Mutating a minibinder against a dirigent protein

The target was a dirigent protein from Mesangiospermae.

Target sequence: MSNPLNLTTTNFFFLIFTITILYVTYTIPRLQLQQPKQTNLVFYVHDYLTGHDMSAITVAGKSGTSSSILHFGTILAVDDPVTEGPSIESKEIGRAQGFYINSQLDGKGLHLVFSVIFTDGDFKGSTLEIQGADIFTMKEREYGIVSGTGYFRFVKGYGVMETEFMDIANLRAILKHNVTVKHY

Starting binder: DDYTPEELLEKAKQIAEELGLDYEEYKDFFSWMLPQYKDDTEAARANRKAFKEFLIEFLKNEAEAKRRKQ

Backbone model:
């Protein structure tokens, strides 16, 4: 048998417990519905300093040699095709636009600052904004995804770049990018 | 004037030693670039010559950079 205080106290704690359970069961699923997506992208950037399809030019520092990018202070402006496969004949899905600078005193590193602007495919109209070091003596060079637009708004992520093909004689390169991002 | 890929690595080692550099610091970098230059075509032969010139300039820049740090 319960006394009046015990019965009233039991009902009060049952109500608080019920409200807490309802609150938790209502809010936890809603919070989990906002889980970020992970998107993995592989694409190829064509950085051509020569030819009729030239996509990059030296705008500061030494130019005109196969080693010009090895010199501290060299800056190149780029508007590079971005393709699904390693061939330039592969489907173009975007442009890599911006610059890179040799900002390492011993010349062994670049700093990348560019947008990948998607012009076709699932992400058309969206951008990924890229900044990071390119220590090109390394096989794989990791960089940051510092921002994104459209599909990639509020993005966080990184990319890994490696040289797919290098034509040193003609200063033409194909760079494979493996990008991992989380976004909503 | 045309080197095999393996002869290019030997040349790079000789040049590094002549410049007072430790070739082991660069061995992996040169080795992972090497497969791009193995074809037996006119373009590939031109690229091997250009790669040799690249290796020479890279190693000279390395030697100069290390002297500046002394």
């Amino acid at each position: 048998m319960s006394n009046p205080l015990n019965l009233t106290t039991t009902n009060f704690f049952f109500l608080i417990f019920t409200i807490t359970i309802l609150y938790v069961t209502y809010t936890i699923p809603r919070l989990q519905l906002q889980q970020p997506k992970q998107t993995n992208l592989v694409f190829y950037v064509h950085d051509y300093l020569t030819g009729h399809d030239m996509s990059a030019i030296t705008v500061a520092g030494k130019s005109g040699t196969s080693s010009s990018i090895l010199h501290f202070g060299t800056i190149l402006a780029v508007d590079d095709p971005v393709t699904e496969g390693p061939s330039i004949e592969s489907k173009e899905i975007g442009r890599a636009q911006g610059f890179y600078i040799n900002s390492q005193l011993d010349g062994k590193g670049l700093h990348l600052v560019f947008s990948v602007i998607f012009t076709d495919g699932d992400f058309k109209g969206s951008t990924l904004e890229i900044q990071g070091a390119d220590i090109f003596t390394m096989k794989e060079r990791e960089y940051g995804i510092v921002s994104g637009t459209g599909y990639f708004r509020f993005v966080k992520g990184y990319g890994v770049m490696e040289t797919e093909f290098m034509d040193i004689a003609n200063l033409r390169a194909i760079l494979k990018h493996n990008v991992t991002v989380k976004h909503y | 004037d045309d080197y095999t890929p393996e002869e290019l690595l030997e040349k790079a080692k000789q040049i590094a030693e002549e410049l007072g550099l430790d070739y082991e610091e660069y061995k992996d970098f040169f080795s992972w670039m090497l497969p791009q230059y193995k074809d037996d075509t006119e373009a590939a032969r031109a690229n091997r010559k250009a790669f040799k010139e690249f290796l020479i300039e890279f190693l000279k820049n390395e030697a100069e950079a290390k002297r500046r740090k002394q």

All structures and outcomes described here are computed predictions, and none was verified by measurement.

In simulations of the complex, the N47F/E62Y variant was predicted to bind far less favorably than the starting design, the first baseline. On binder helix 3, Asn47 had hydrogen-bonded to the target's Asp167 and the backbone of Ile168 and Ala169, while Glu62 had formed a salt bridge with its Lys108. Phenylalanine cannot make those hydrogen bonds, nor tyrosine that bridge, but with no reliable pose the cause remained uncertain.

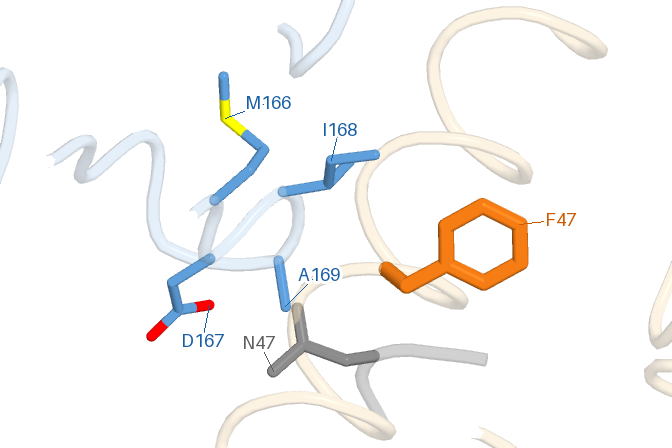
N47F laid onto the earlier pose beside target Asp167, Ile168 and Ala169, with the old side chain gray, the new one orange and target residues blue. The close-ups each come from a single predicted structure, whose polar contacts are dashed; the discussion ignores those that don't recur across predictions.

Judged against the baseline, the W32F/N47E variant's predicted hold was far looser, and its placement was uncertain. Trp32, on binder helix 2, had hydrogen-bonded to the backbone of target Thr137 and touched Met138, Lys139 and Thr163. Phenylalanine lacks that donor, and Glu47 would bring a negative charge toward target Asp167; either could have hurt.

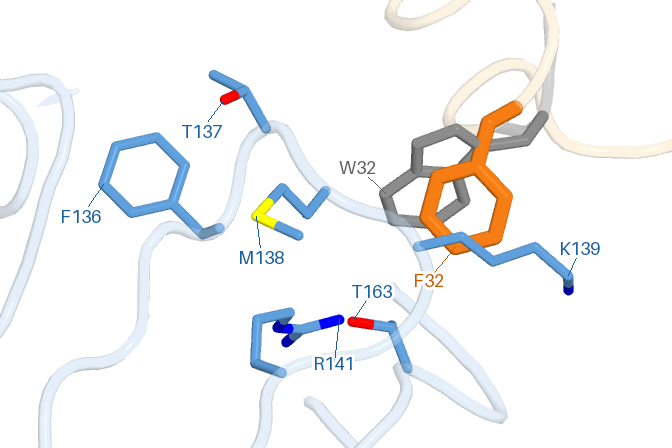
W32F laid onto the earlier pose near target Thr137, Met138 and Lys139.

With P35A, predicted affinity increased, and this became the baseline. Neither residue at this helix 2 position made lasting target contact, so the effect was presumably indirect: alanine restores the backbone hydrogen bond that proline denies a helix. The binder's Phe29, Trp32 and Met33 settled against target Met166, while Trp32 gave up its hydrogen bond and its contacts with Met138 and Lys139.

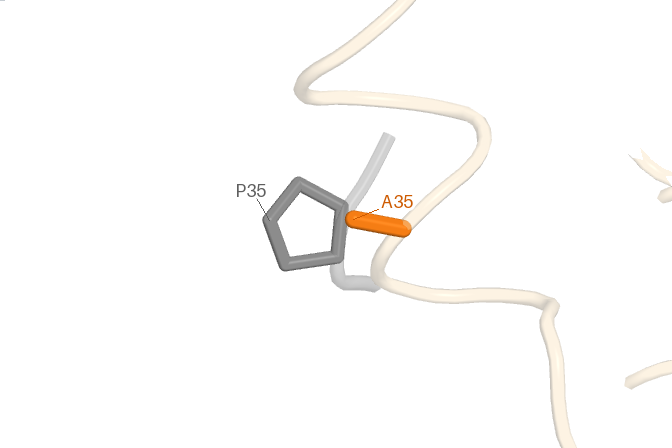
P35A, with no target residue near enough to draw.

Once F29W and N47Q were made, the binder was expected to grip far more loosely. Phe29, on helix 2, had rested against target Thr137 and Met166. Tryptophan adds bulk there, and glutamine lengthens the hydrogen-bonding side chain at 47, but no dependable pose emerged to separate their effects.

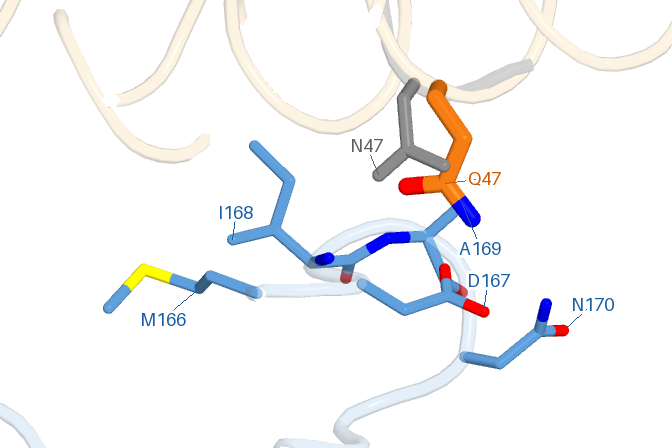
N47Q laid onto the earlier pose near target Asp167, Ile168 and Ala169.

For F51M/F58Y, the modelled consequence was a large loss in binding. On binder helix 3, Met51 kept its predecessor's contact with target Ile168, while Tyr58 stayed on Thr137 but traded Lys108 for Leu70. The binder's Phe29 and Trp32 left target Met166, and its Glu57 lost a hydrogen bond to His71. A flexible chain or an added hydroxyl may have disturbed the fit.

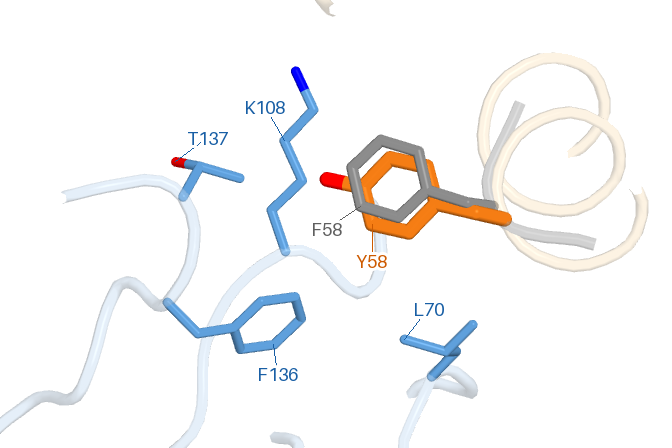
F58Y among target Leu70, Lys108, Phe136 and Thr137.

The A50F/F54Y variant was predicted to bind far less favorably, and it adopted a different pose. On binder helix 3, Ala50 had met target Ile168 and Ala169, and Phe54 had met Leu70 and Ile168. Now Phe50 lay against Met166 and Ile168, and Tyr54 against Thr137 and Met166. The original hydrophobic fit perhaps could not accommodate the extra ring, the hydroxyl, or both.

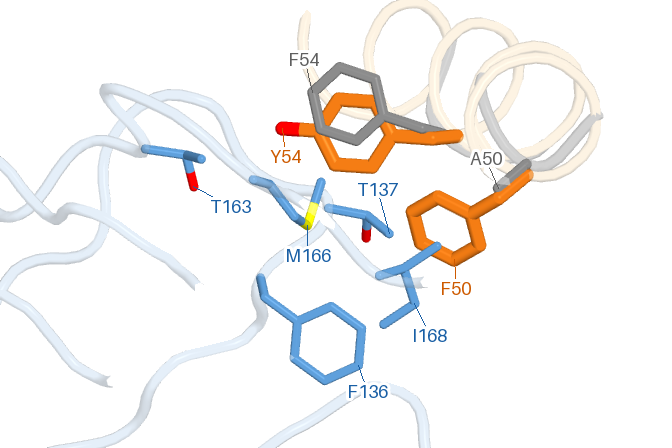
F54Y and A50F near target Thr137, Met166 and Ile168, with the old binder laid onto the new pose.

The F29H/A46G variant's computed hold was far looser, with no trustworthy pose. Histidine put a polar ring where the binder's Phe29 had met target Thr137 and Met166. Ala46 had only grazed target Ala169, but glycine could have destabilized helix 3.

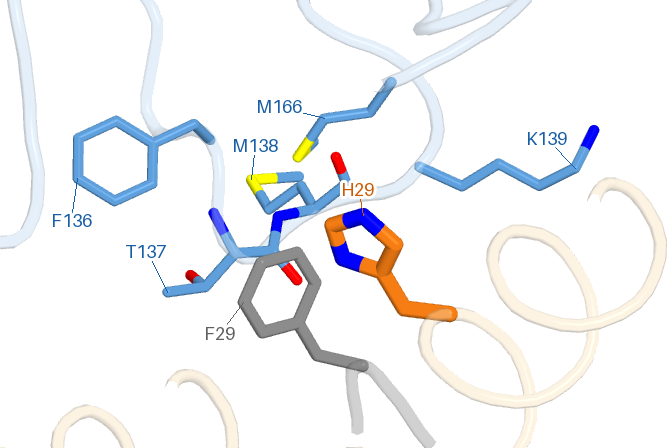
F29H near target Phe136, Thr137 and Met166.

With E62F, predicted affinity roughly matched the baseline. The binder's Phe62 still touched target Asp106 and Lys108, shedding both the salt bridge to the lysine and the like-charge clash with the aspartate. Those changes may have cancelled, helped by binder Glu25 taking over the bridge and Tyr26 reaching Lys108.

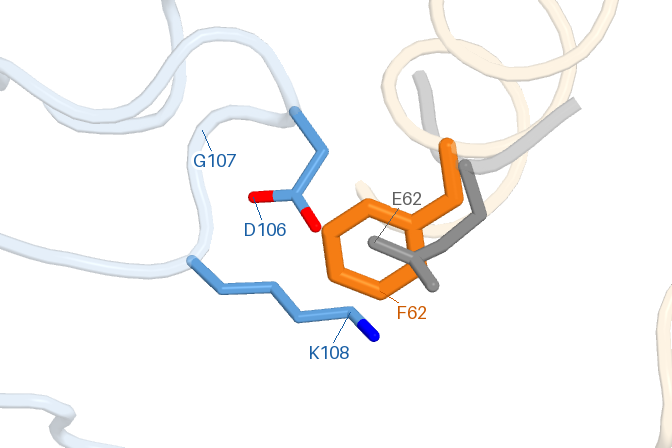
E62F beside target Asp106 and Lys108.

Given W32R and A46K, the binder was expected to grip more tightly, and both mutations were carried forward. Trp32 had been lying against target Thr163 and Met166; Arg32 instead hydrogen-bonded to the Thr137 backbone and lay along Lys139. Lys46 made fuller contact with target Ala169, while binder Phe29 and Met33 left Met166. Arginine's long reach and hydrogen-bond donors plausibly suited that backbone, though neither mutation was tested alone.

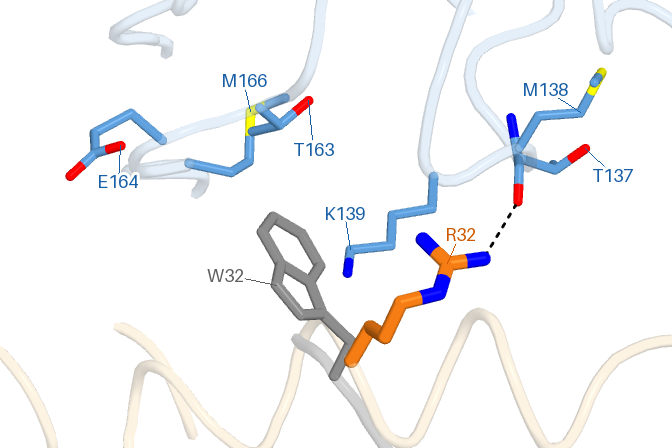
W32R near target Thr137, Lys139, Thr163 and Met166.

A50M/E62D made little difference to predicted binding. The binder's Met50 kept the contacts with target Ile168 and Ala169, and Asp62 preserved both the bridge to Lys108 and the unfavorable proximity to Asp106. Elsewhere, gains and losses perhaps balanced: binder Met33 reached target Met166 and Gln36 bonded to the Glu164 backbone, but Tyr37 left Ile168.

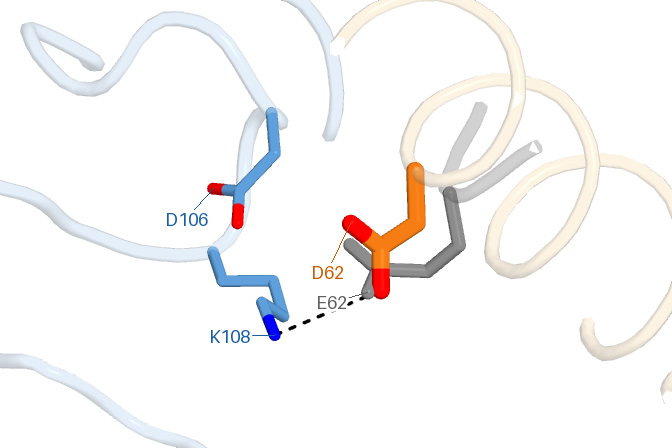
E62D beside target Asp106 and Lys108.

In simulations, the E62Q/R68L variant was predicted to bind more favorably, and it became the baseline. The binder's Gln62 exchanged the salt bridge for a hydrogen bond to the backbone of target Asp106, with no charge to repel that residue. Binder Glu25 bridged to Lys108 instead, and Phe58 gained contact with target Phe136. Arg68, late in helix 3, had only brushed target Leu105, and Leu68 made no lasting contact. Since uncharged Phe62 had brought no gain, the new hydrogen bond may have mattered, although R68L could also have contributed.

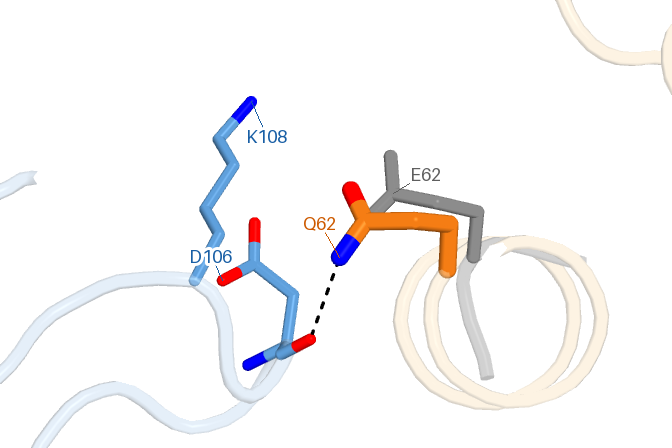
E62Q beside target Asp106 and Lys108.

The E25D/K69R variant's predicted hold was about as firm as the baseline's. The shorter Asp25, on binder helix 2, lost the salt bridge to target Lys108, while Arg69 just skimmed target Leu105, which Lys69 had not steadily reached. The bridge therefore seemed to be worth little.

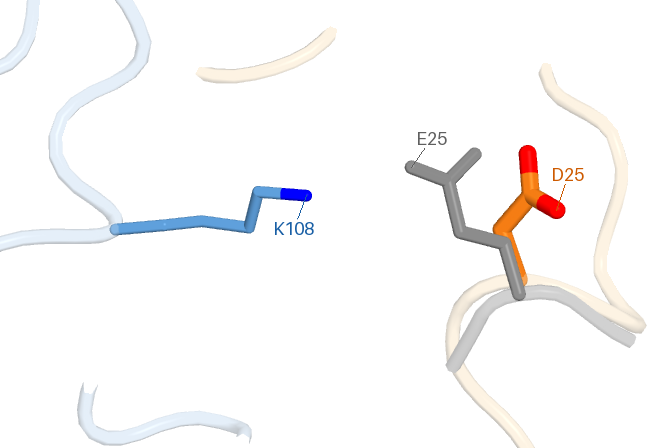
E25D near target Lys108.

With F29M, computed affinity again roughly matched the baseline. Methionine covered target Phe136 and Thr137 as the binder's phenylalanine had, suggesting that a hydrophobic side chain of similar size sufficed. Binder Gln36 gained a bond to the target's Glu164 backbone, while Phe58, Asn61 and Gln62 lost contacts with Thr137, His71 and Asp106, respectively.

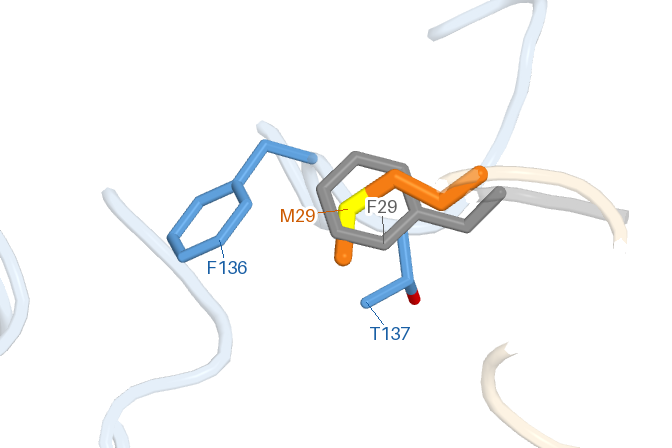
F29M against target Phe136 and Thr137.

Once Y37L and A65R were made, the binder was expected to grip more loosely. Tyr37, on helix 2, had touched target Phe165 and Ile168 and hydrogen-bonded to the Met166 backbone; leucine, shorter and without a hydroxyl, did neither. Arg65, on helix 3, added target Leu105 to alanine's contact with Asp106, apparently without compensating.

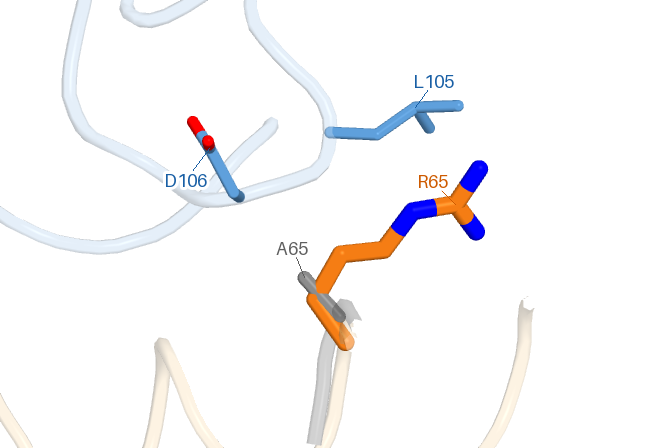
A65R beside target Leu105 and Asp106.

The modelled result of A50Q/F51L was a large loss in binding. The binder's Gln50 still touched target Ile168 and Ala169, and Leu51 still touched Ile168. Binder Lys46 and Phe58 even gained contacts with Ala169 and Leu70, so the contacts did not explain the loss. A polar amide on a hydrophobic patch, or poorer filling by leucine, might have been responsible.

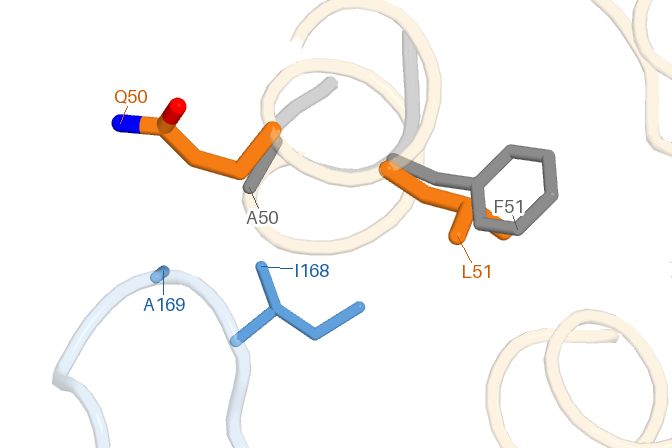
A50Q and F51L against target Ile168 and Ala169.

The A44G variant was predicted to bind about as favorably as the baseline. This helix 3 position made no sustained target contact with either residue, which probably explained its tolerance. Binder Tyr37 gained some contact with target Met166.

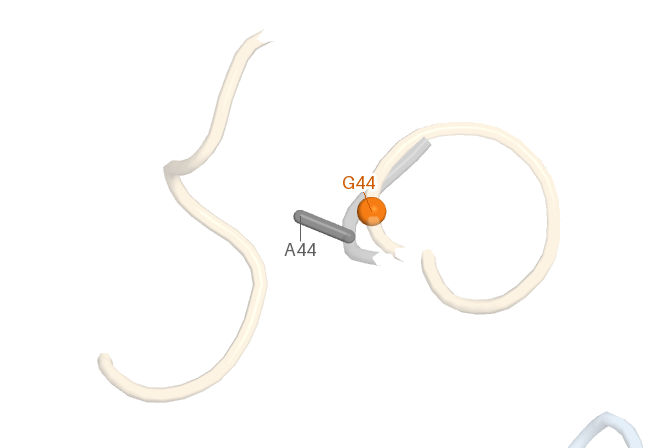
A44G, with no target residue near enough to draw.

The E25Y/N47Q variant's predicted hold was essentially unchanged. The binder's Tyr25 lay against target Lys108 in place of the salt bridge, and Gln47 reproduced asparagine's hydrogen bonds to Asp167 and the Ile168 and Ala169 backbone, though binder Met33 and Phe51 left Ile168. This tolerance of glutamine pointed to F29W in the earlier F29W/N47Q loss, although the baseline had since changed.

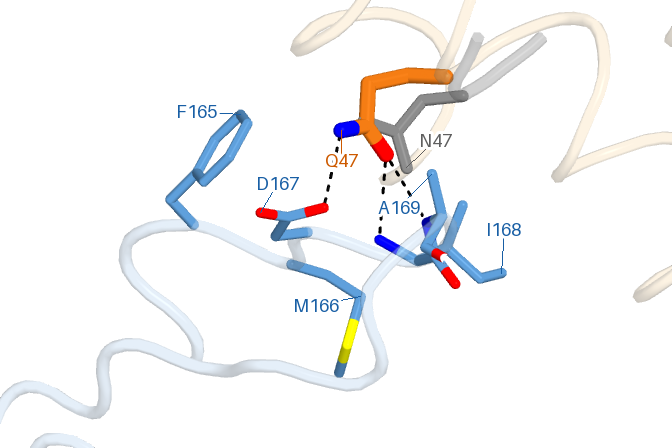
N47Q beside target Asp167, Ile168 and Ala169.

With Y37L/F51L, predicted affinity decreased. The binder's Leu37 again lost tyrosine's contacts with target Phe165, Met166 and Ile168, while Leu51 stayed on Ile168 and Lys46 reached Ala169. The repeated decline implicated Y37L without isolating it. Because this loss was milder than that of A50Q/F51L, Gln50 had probably contributed to the earlier one.

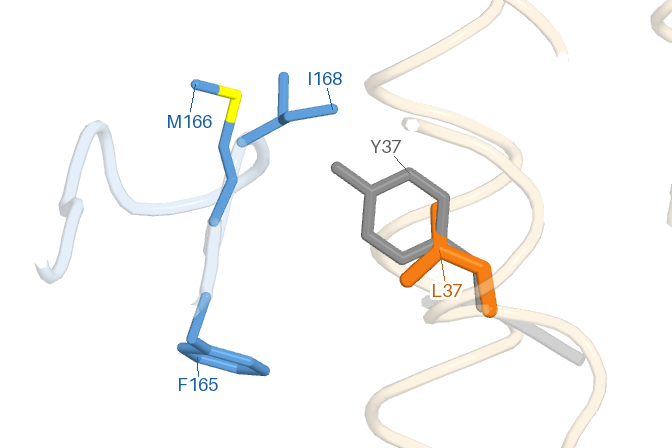
Y37L near target Phe165, Met166 and Ile168.

The best design overall carried W32R, P35A, A46K, E62Q and R68L. It was predicted to bind far better than the starting design, with a confidently modelled interface.

Final binder: DDYTPEELLEKAKQIAEELGLDYEEYKDFFSRMLAQYKDDTEAARKNRKAFKEFLIEFLKNQAEAKRLKQ

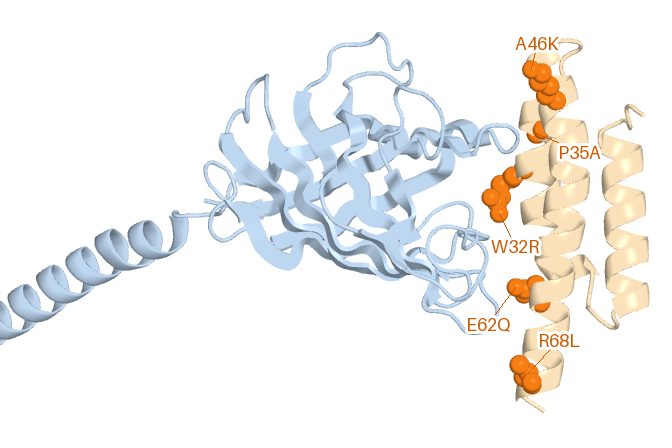
The final complex, with the target pale blue, the binder pale orange and the mutated side chains as orange spheres.

The predictions favored a hydrophobic center around target Ile168, supplied by binder Met33, Tyr37, Ala50, Phe51 and Phe54, with Phe29 and Phe58 covering target Phe136 and Thr137. Methionine was tolerated at 29 and 50. Around this center, they favored side chains that hydrogen-bond to the target's backbone: Arg32 to Thr137, Gln36 and Tyr37 to Met166, asparagine or glutamine at 47 to Ile168 and Ala169, and neutral Gln62 to Asp106. Binder Glu57 and Asn61 added bonds to target His71. Alanine was preferred over proline at 35, whereas a salt bridge to target Lys108 appeared optional.

The predictions argued against tryptophan or histidine at binder position 29, leucine at 37, phenylalanine or glutamate at 47, phenylalanine or glutamine at 50, and replacing the phenylalanines at 51, 54 and 58. All of these were tried only in paired mutations, so each warning remains an inference.